Mutating a minibinder against a DUF1905 protein

The target is a DUF1905 domain-containing protein from Cytophagaceae: MITFETRIHTVPGPMQVVEIPADVAEAWLPVNGKRCLYKLFDGELYHGGFIHNGLGGYQLIIGKKARDAAGVSAGSAVTITLSPDTSRYGCDMPDELAEVLATDPKANDVFHALTPGRQRSLIYLVTAVKSTDKRIDRSLKIAEALHLGLTDPRKILPSNP

The starting minibinder is: QELLSDDARERLIDRFTEALADLMDEDLNFGPFDLDEMKDRESFREFAKRLFKPGSEESERAEQALEAAIDELDQ

The two are predicted to dock like this:
Amino acid sequence: MITFETRIHTVPGPMQVVEIPADVAEAWLPVNGKRCLYKLFDGELYHGGFIHNGLGGYQLIIGKKARDAAGVSAGSAVTITLSPDTSRYGCDMPDELAEVLATDPKANDVFHALTPGRQRSLIYLVTAVKSTDKRIDRSLKIAEALHLGLTDPRKILPSNP
Amino acid sequence: QELLSDDARERLIDRFTEALADLMDEDLNFGPFDLDEMKDRESFREFAKRLFKPGSEESERAEQALEAAIDELDQ
Repeated sequence: MITFETRIHTVPGPMQVVEIPADVAEAWLPVNGKRCLYKLFDGELYHGGFIHNGLGGYQLIIGKKARDAAGVSAGSAVTITLSPDTSRYGCDMPDELAEVLATDPKANDVFHALTPGRQRSLIYLVTAVKSTDKRIDRSLKIAEALHLGLTDPRKILPSNP
Repeated sequence: QELLSDDARERLIDRFTEALADLMDEDLNFGPFDLDEMKDRESFREFAKRLFKPGSEESERAEQALEAAIDELDQ
């Protein structure tokens, strides 16, 4: 767990980021890699990851949900606390996919035999859409594909609507 | 600049996420990031530039995958 003071600023995209101090990145990366949990002040934890700043250093994107919850924006001084991401998947598992896997033991076994990165790729197909109906449909398509041993996300969803 | 429709944005994210699956065991996918504010092609380009070490094979592959997804969208 590492805490530092910083300021949110805007970079092209536009993205709102904080710089990761060089000494923090040096201590963090060999132990934890690029993924983290972060919080602003004493707020809630969010999933995050270090991105490159183009100058040999690192940045952390501060998402809109985190900024809105803390009442901050570009220019705000913030306290950042980093902790290791020890969550099961390294991201939030959507309820829709969790329920589908819970009712399909074969798909569930295949899913949990995948590498963490492949698990996240399938989770992201569900979380990329917002409506419950779309999330359920994608979750069912994922389970069907897992039954057939198809784990490549490129082969699970239709190319066109 | 030019905003993506919701459908176009979903398709772009899908294609980019699919391409990133080939970079297995990489810590960074779309999921740990709040991408709600990325609504045009340029915002995704700037994001892709920063995912991996500049000049690395992974960075080049990520940028190429995004451009392929954008080209597919523009058809």

All structures and binding effects here are computed estimates that experiments would have to confirm.

The first mutant puts isoleucine in place of the binder's Asp25, which grazes the target's Thr115, and leucine in place of Lys53, which lies against the target's His52. Predicted binding is about unchanged, so the starting design remains the incumbent. Ile25 reaches the target's Gly117 and Arg118, while Leu53 preserves a hydrogen bond to His52, as expected for a bond made by the backbone.

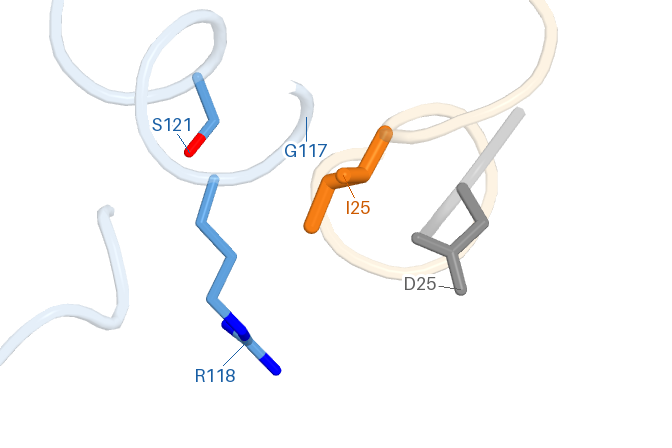
Isoleucine in place of Asp25 near Gly117, Arg118 and Ser121, with the old side chain gray, the new one orange and target residues blue. Each close-up shows one of several predicted models, with close polar atoms joined by dashes; the description keeps to bonds found in a majority of the models.

Next, leucine replaces both Ala21, lightly touching the target's Ser121 and Pro153, and Arg50, which rests on the target's Val11, Met15, Ile51 and His52. The pair is predicted to bind more weakly. Leu21 makes firmer contact, but Leu50 loses Val11 and Met15 while picking up the target's Asn53, perhaps because it lacks arginine's reach.

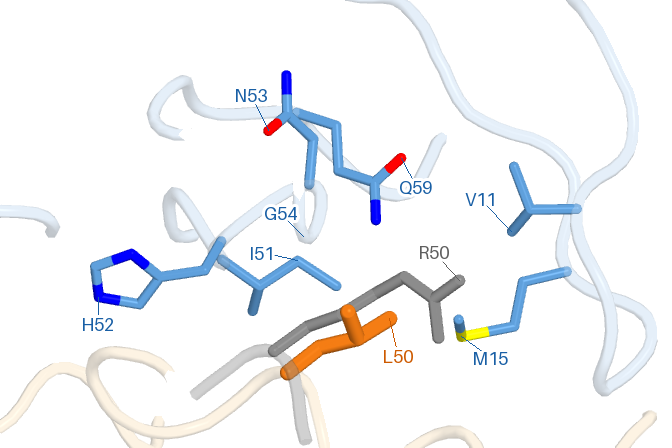
Leucine in place of Arg50, with the target's Val11, Met15, Ile51 and His52.

Serine then takes the place of Arg15, hydrogen-bonded to the target's Ser159, and histidine that of Leu51, which brushes the target's Lys34 and His52. Together they are expected to hurt. Ser15 has no lasting contact, and although His51 bonds to Lys34 through its backbone, the binder's Met38 and Phe47 leave the target's Met15. Either mutation could be responsible.

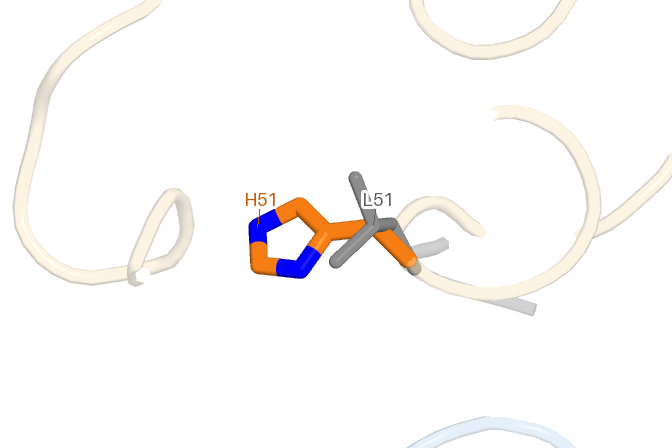
Histidine in place of Leu51, with no target residue near enough to draw.

Isoleucine goes in for both Thr17, at the edge of the target's Ser121 and Tyr124, and Leu28, which leans on the target's Lys34. This mutant is predicted to bind more tightly and becomes the incumbent. Ile17 settles against Ser121, Tyr124 and Leu125 on a target helix, while Ile28 makes only glancing contacts. Covering that largely nonpolar patch is a plausible explanation, though neither mutation is tested alone.

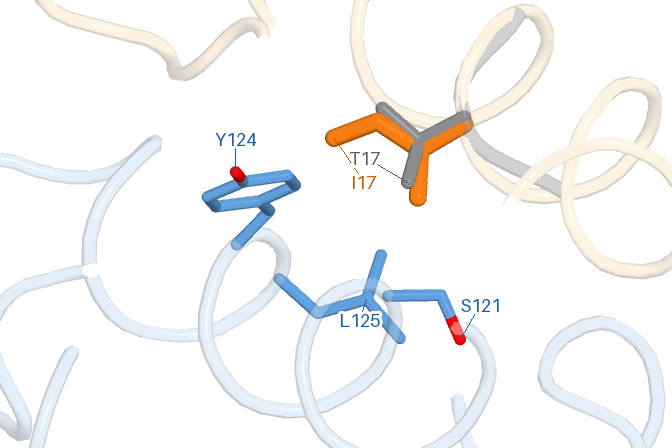
Isoleucine in place of Thr17, with the target's Ser121, Tyr124 and Leu125.

Phenylalanine replaces Glu18, which sits against the target's Pro153 and Arg154, and also Gly31, just within reach of the target's Tyr124. The change is predicted to be tolerated, with no gain, and the incumbent stays. Phe18 adds the target's Leu125, Leu157 and Ser159, and Phe31 meets Tyr124. Lost polar contacts from the binder's Asp22, Met24 and Asp25 may offset the extra packing.

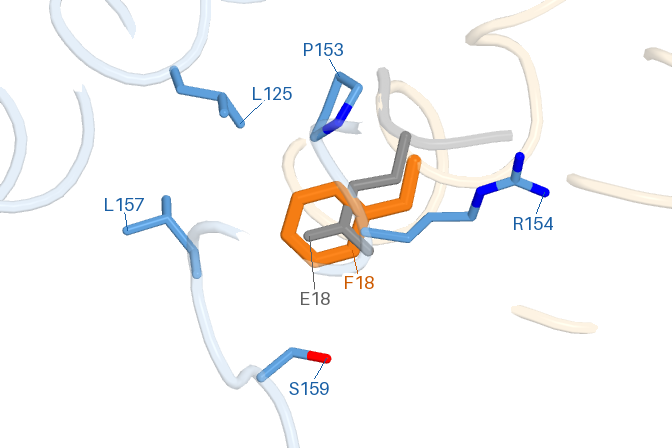
Phenylalanine in place of Glu18, with the target's Leu125, Pro153, Arg154 and Leu157.

Proline in place of Glu46 alters a helical residue lying along the target's Pro12 and Gly13. It is predicted to destabilize the complex. Only the Pro12 contact survives, and the binder's Glu10 loses a salt bridge to the target's Arg138. Proline cannot donate a backbone hydrogen bond, so it may disturb the helix.

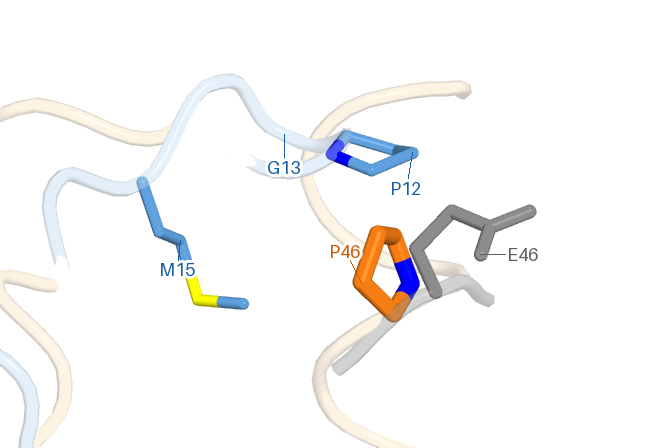
Proline in place of Glu46, with the target's Pro12, Gly13 and Met15.

Glycine in place of Pro32 removes a ring that contacts the target's Tyr124 and Ala128. The prediction hardly moves, and proline stays. Gly32 only skims the target's His47 and Gly48, but the binder's Phe30 and Phe33 find the target's Tyr124 and Ile61, which may compensate.

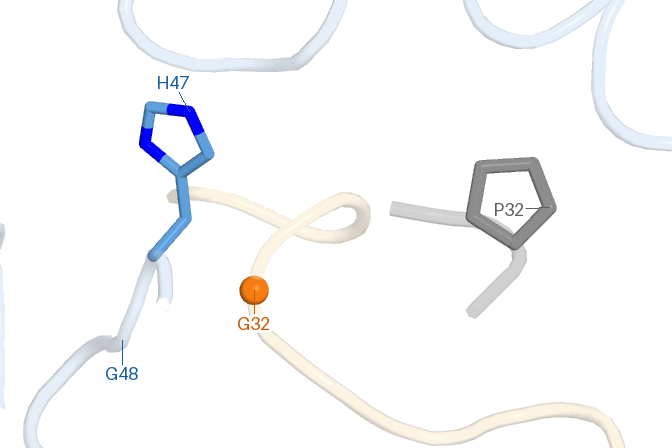
Glycine in place of Pro32, near the target's His47 and Gly48.

Leucine in place of Arg50 now appears alone, with the arginine touching the target's Met15 and Ile51 and bonding backbone to backbone with His52. The mutant is inferior by the score. That bond persists, but both Leu50 and the binder's Phe47 are left without Met15, suggesting that the long arginine helps enclose it.

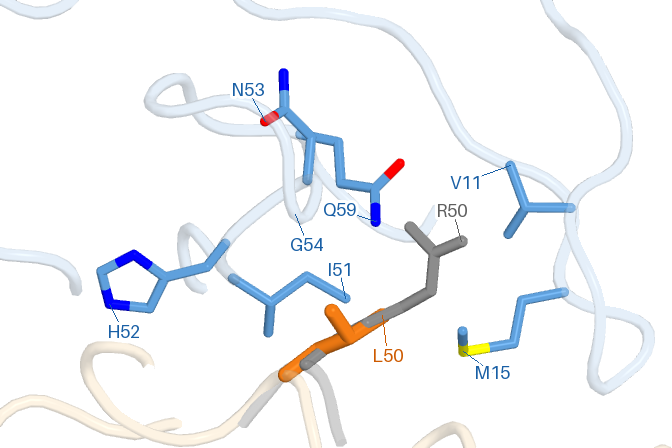
Leucine in place of Arg50, with the target's Met15, Ile51 and His52.

Alanine replaces Glu18, still against the target's Pro153 and Arg154, and threonine replaces Ile28, loosely near the target's Lys34, Arg35 and Arg120. The combination is predicted to be advantageous, making it the new incumbent. Ala18 keeps both contacts, and Thr28 just grazes Lys34. The binder's Ile17 gains a backbone bond to the target's Ser121, and Ala21 meets the target's Arg118. A smaller residue at 18 may let the helix sit closer, but threonine could contribute too.

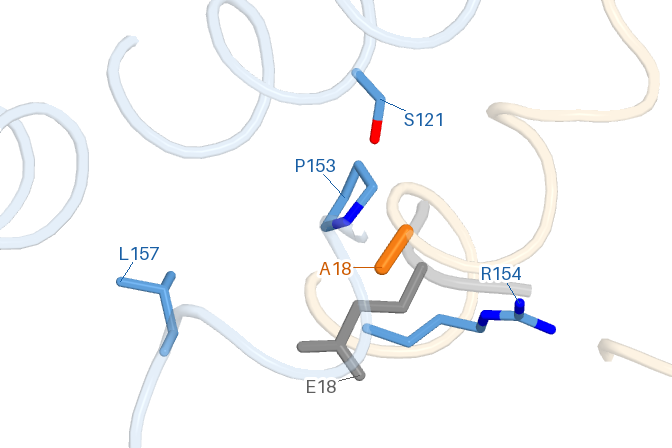
Alanine in place of Glu18, with the target's Ser121, Pro153, Arg154 and Leu157.

Histidine in place of Met24 comes with threonine in place of Ser43; the old residues touch the target's Gly117 and Gly13, respectively. Weaker binding is predicted. Thr43 adds a hydrogen bond to the Gly13 backbone, but His24 has no stable partner. The recent Ile17 and Ala21 gains vanish, and the binder's Asp22 approaches the target's Asp152, a likely source of repulsion.

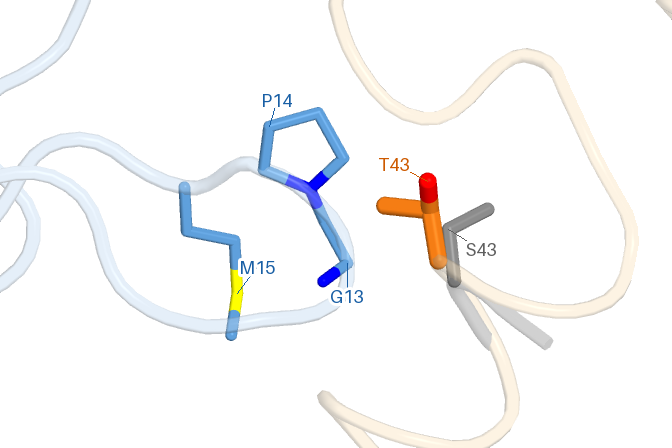
Threonine in place of Ser43, with the target's Gly13, Pro14 and Met15.

Tyrosine substitutes for both Arg15, now hydrogen-bonded to the target's Asn160, and Met24, beside the target's Gly117. This is predicted to be damaging. Tyr15 makes no consistent contact. Tyr24 keeps Gly117, yet the same Ile17 and Ala21 contacts disappear, so a stiff ring may fit here less well than flexible methionine.

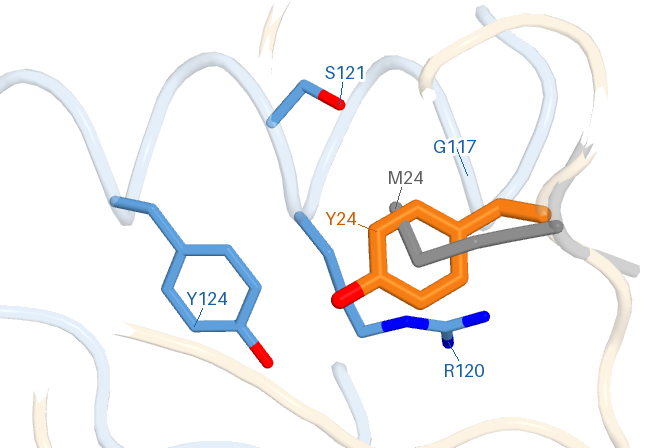
Tyrosine in place of Met24, with the target's Gly117, Arg120, Ser121 and Tyr124.

Valine replaces Ala18, next to the target's Pro153 and Arg154, while glutamine replaces Arg50, on the target's Met15, Ile51 and His52. By the score it is a draw, and neither is kept. Val18 adds the target's Leu125, whereas Gln50 retains only faint contacts and drops the His52 bond. A gain and a loss may be cancelling.

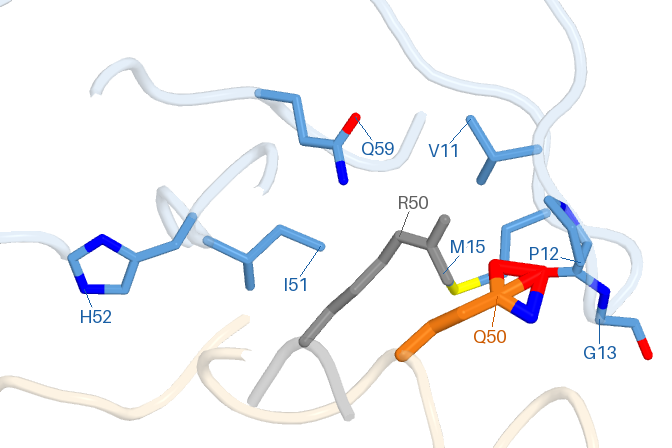
Glutamine in place of Arg50, with the target's Met15, Ile51 and His52.

Phenylalanine in place of Met24 changes only the residue facing the target's Gly117. The mutation is expected to hurt. Phe24 holds that contact, but Ile17 again loses its backbone bond to the target's Ser121. All three rings tried at 24 share this loss, hinting that they shift the adjoining binder helix.

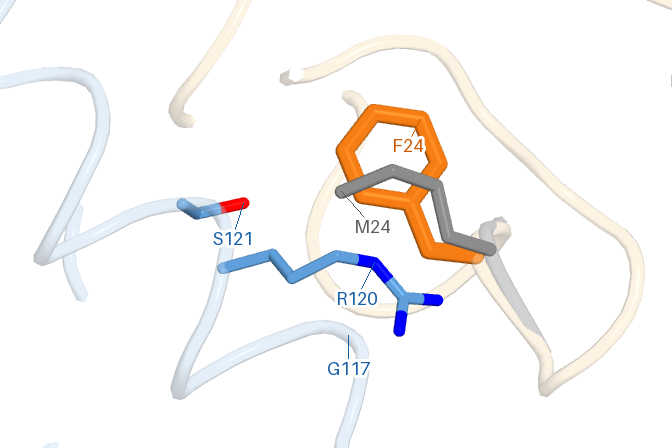
Phenylalanine in place of Met24, with the target's Gly117, Arg120 and Ser121.

Serine goes in place of Gly31, a loop residue in faint contact with the target's Arg35, Gly48, Gly49, Gly90 and Tyr124. It is predicted to stabilize the complex and joins the incumbent. Ser31 itself merely brushes the target's His47. However, the binder's Asp27, Thr28 and Asn29 gain hydrogen bonds to the target's Arg35, Arg120 and Gly90, respectively. Serine is less flexible than glycine and may favor a loop shape that presents these groups.

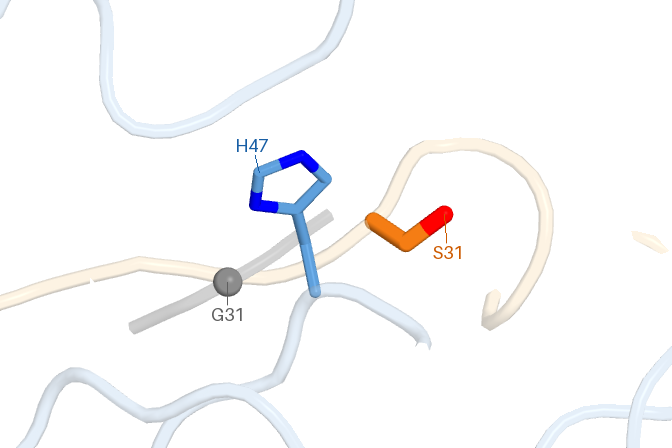
Serine in place of Gly31, near the target's His47.

Threonine returns in place of Ile17, which engages the target's Ser121 and Tyr124, alongside histidine in place of Pro54, resting on the target's His52. The mutant is predicted to bind much more weakly. Thr17 keeps only Tyr124, His54 scarcely reaches the target, and the binder's Asp27 loses its bond to the target's Arg35. Loosening two separate patches at once could explain the large drop.

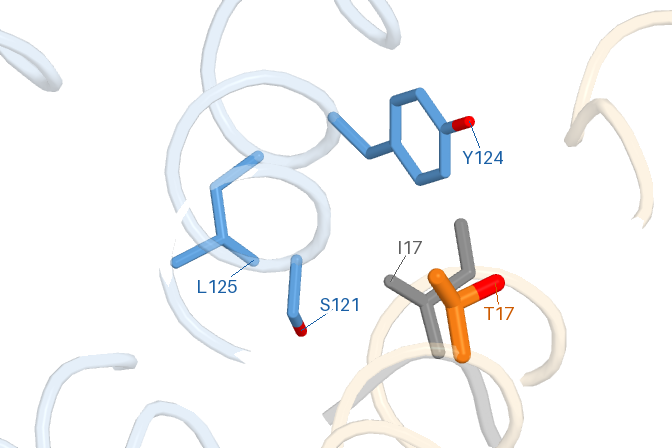
Threonine in place of Ile17, with the target's Ser121, Tyr124 and Leu125.

Glutamate replaces Arg11, which has no regular target contact, and glycine replaces Pro32, against the target's Tyr124. The pair is predicted to be severely damaging. Both new residues make only slight contact, and the binder's Asp27 and Asn29 lose bonds to the target's Arg35 and Arg120. Glycine was tolerated here earlier, so either the reshaped loop now needs proline's rigidity or the charge reversal is costly, or possibly both.

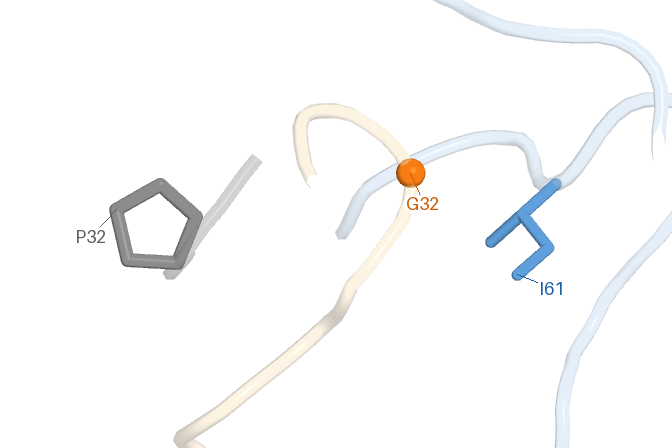
Glycine in place of Pro32, near the target's Ile61.

Glycine in place of Ala19, which skims the target's Arg154, is paired with glutamate in place of Ser43, now hydrogen-bonded to the backbone of the target's Gly13. The result is inferior by the score. Glu43 touches Gly13 and Pro14 but loses the bond. Gly19 keeps its faint contact, though glycine tends to weaken helices, so both may share the blame.

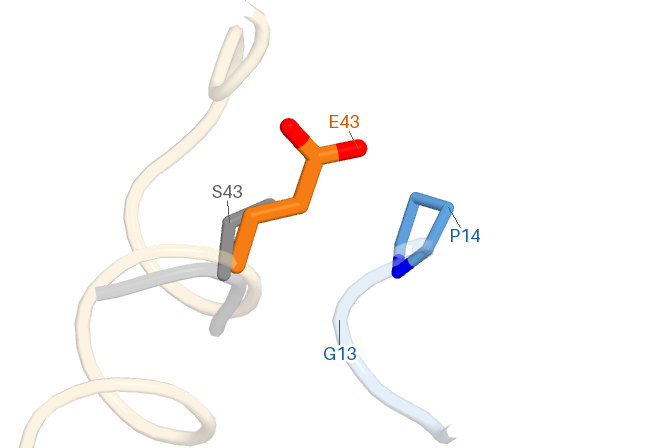
Glutamate in place of Ser43, with the target's Gly13 and Pro14.

Glutamine is tried in place of Arg15, by now only grazing the target's Leu157. Predicted binding is essentially the same, and the incumbent stands. Gln15 finds no steady partner, but the arginine probably has little left to contribute.

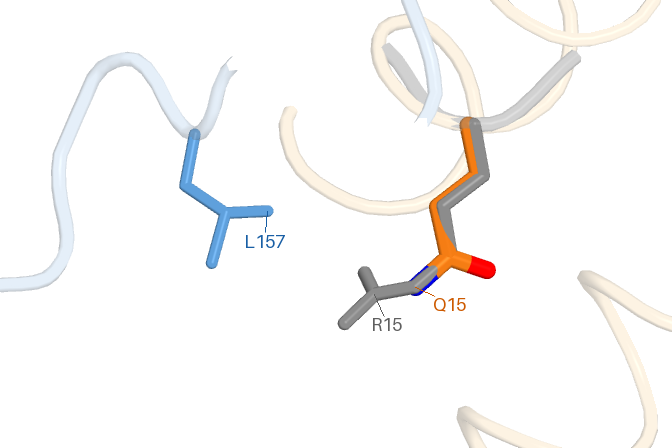
Glutamine in place of Arg15, near the target's Leu157.

Leucine in place of Phe30 removes a ring lying against the target's Tyr124. This is predicted to destabilize the complex. The backbone hydrogen bond to Tyr124 remains but the packing goes, suggesting that the broad aromatic face matters.

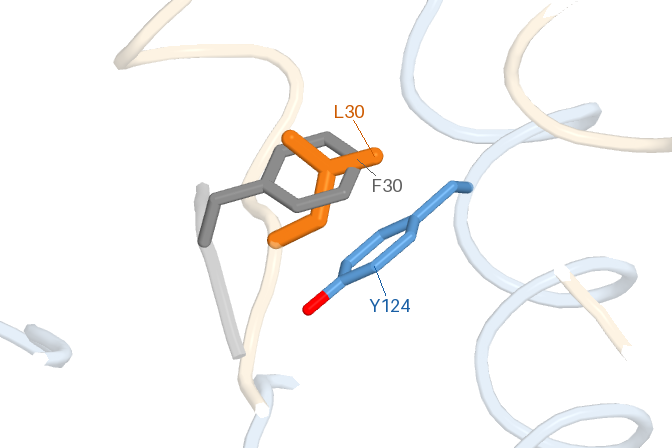
Leucine in place of Phe30, with the target's Tyr124.

The best design is therefore the Ser31 mutant, which also carries Ile17, Ala18 and Thr28. It is far superior to the start by the score, and its interface is modelled with confidence: QELLSDDARERLIDRFIAALADLMDEDTNFSPFDLDEMKDRESFREFAKRLFKPGSEESERAEQALEAAIDELDQ

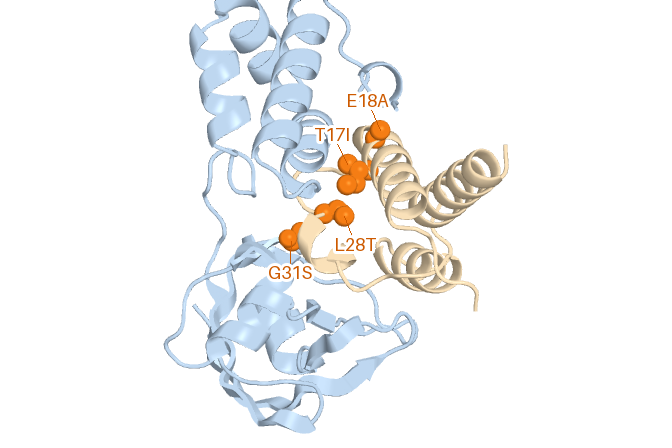
The final complex, with the target pale blue, the binder pale orange and side chains that differ from the start as orange spheres.

For this target, the predictions favor nonpolar cover around Ser121 and Tyr124, supplied by the binder's Ile17, Phe30 and Pro32. Alanine suffices at binder position 18, although larger nonpolar residues are tolerated in paired mutants. The binder's acidic Glu10, Asp14, Asp22 and Glu37 complement the target's Lys134, Arg138, Arg118 and Arg67. Serine at 31 appears to help the preceding loop bond to the target's Arg35, Gly90 and Arg120.

Around the target's Gly13, Met15 and His52, the models support keeping the binder's small, polar Ser43, aromatic Phe47, long Arg50 and compact Pro54. They argue against rings at binder position 24, proline at 46, and leucine at 30 or 50. Extra contacts at a mutated position count for little in these predictions when bonds elsewhere are lost.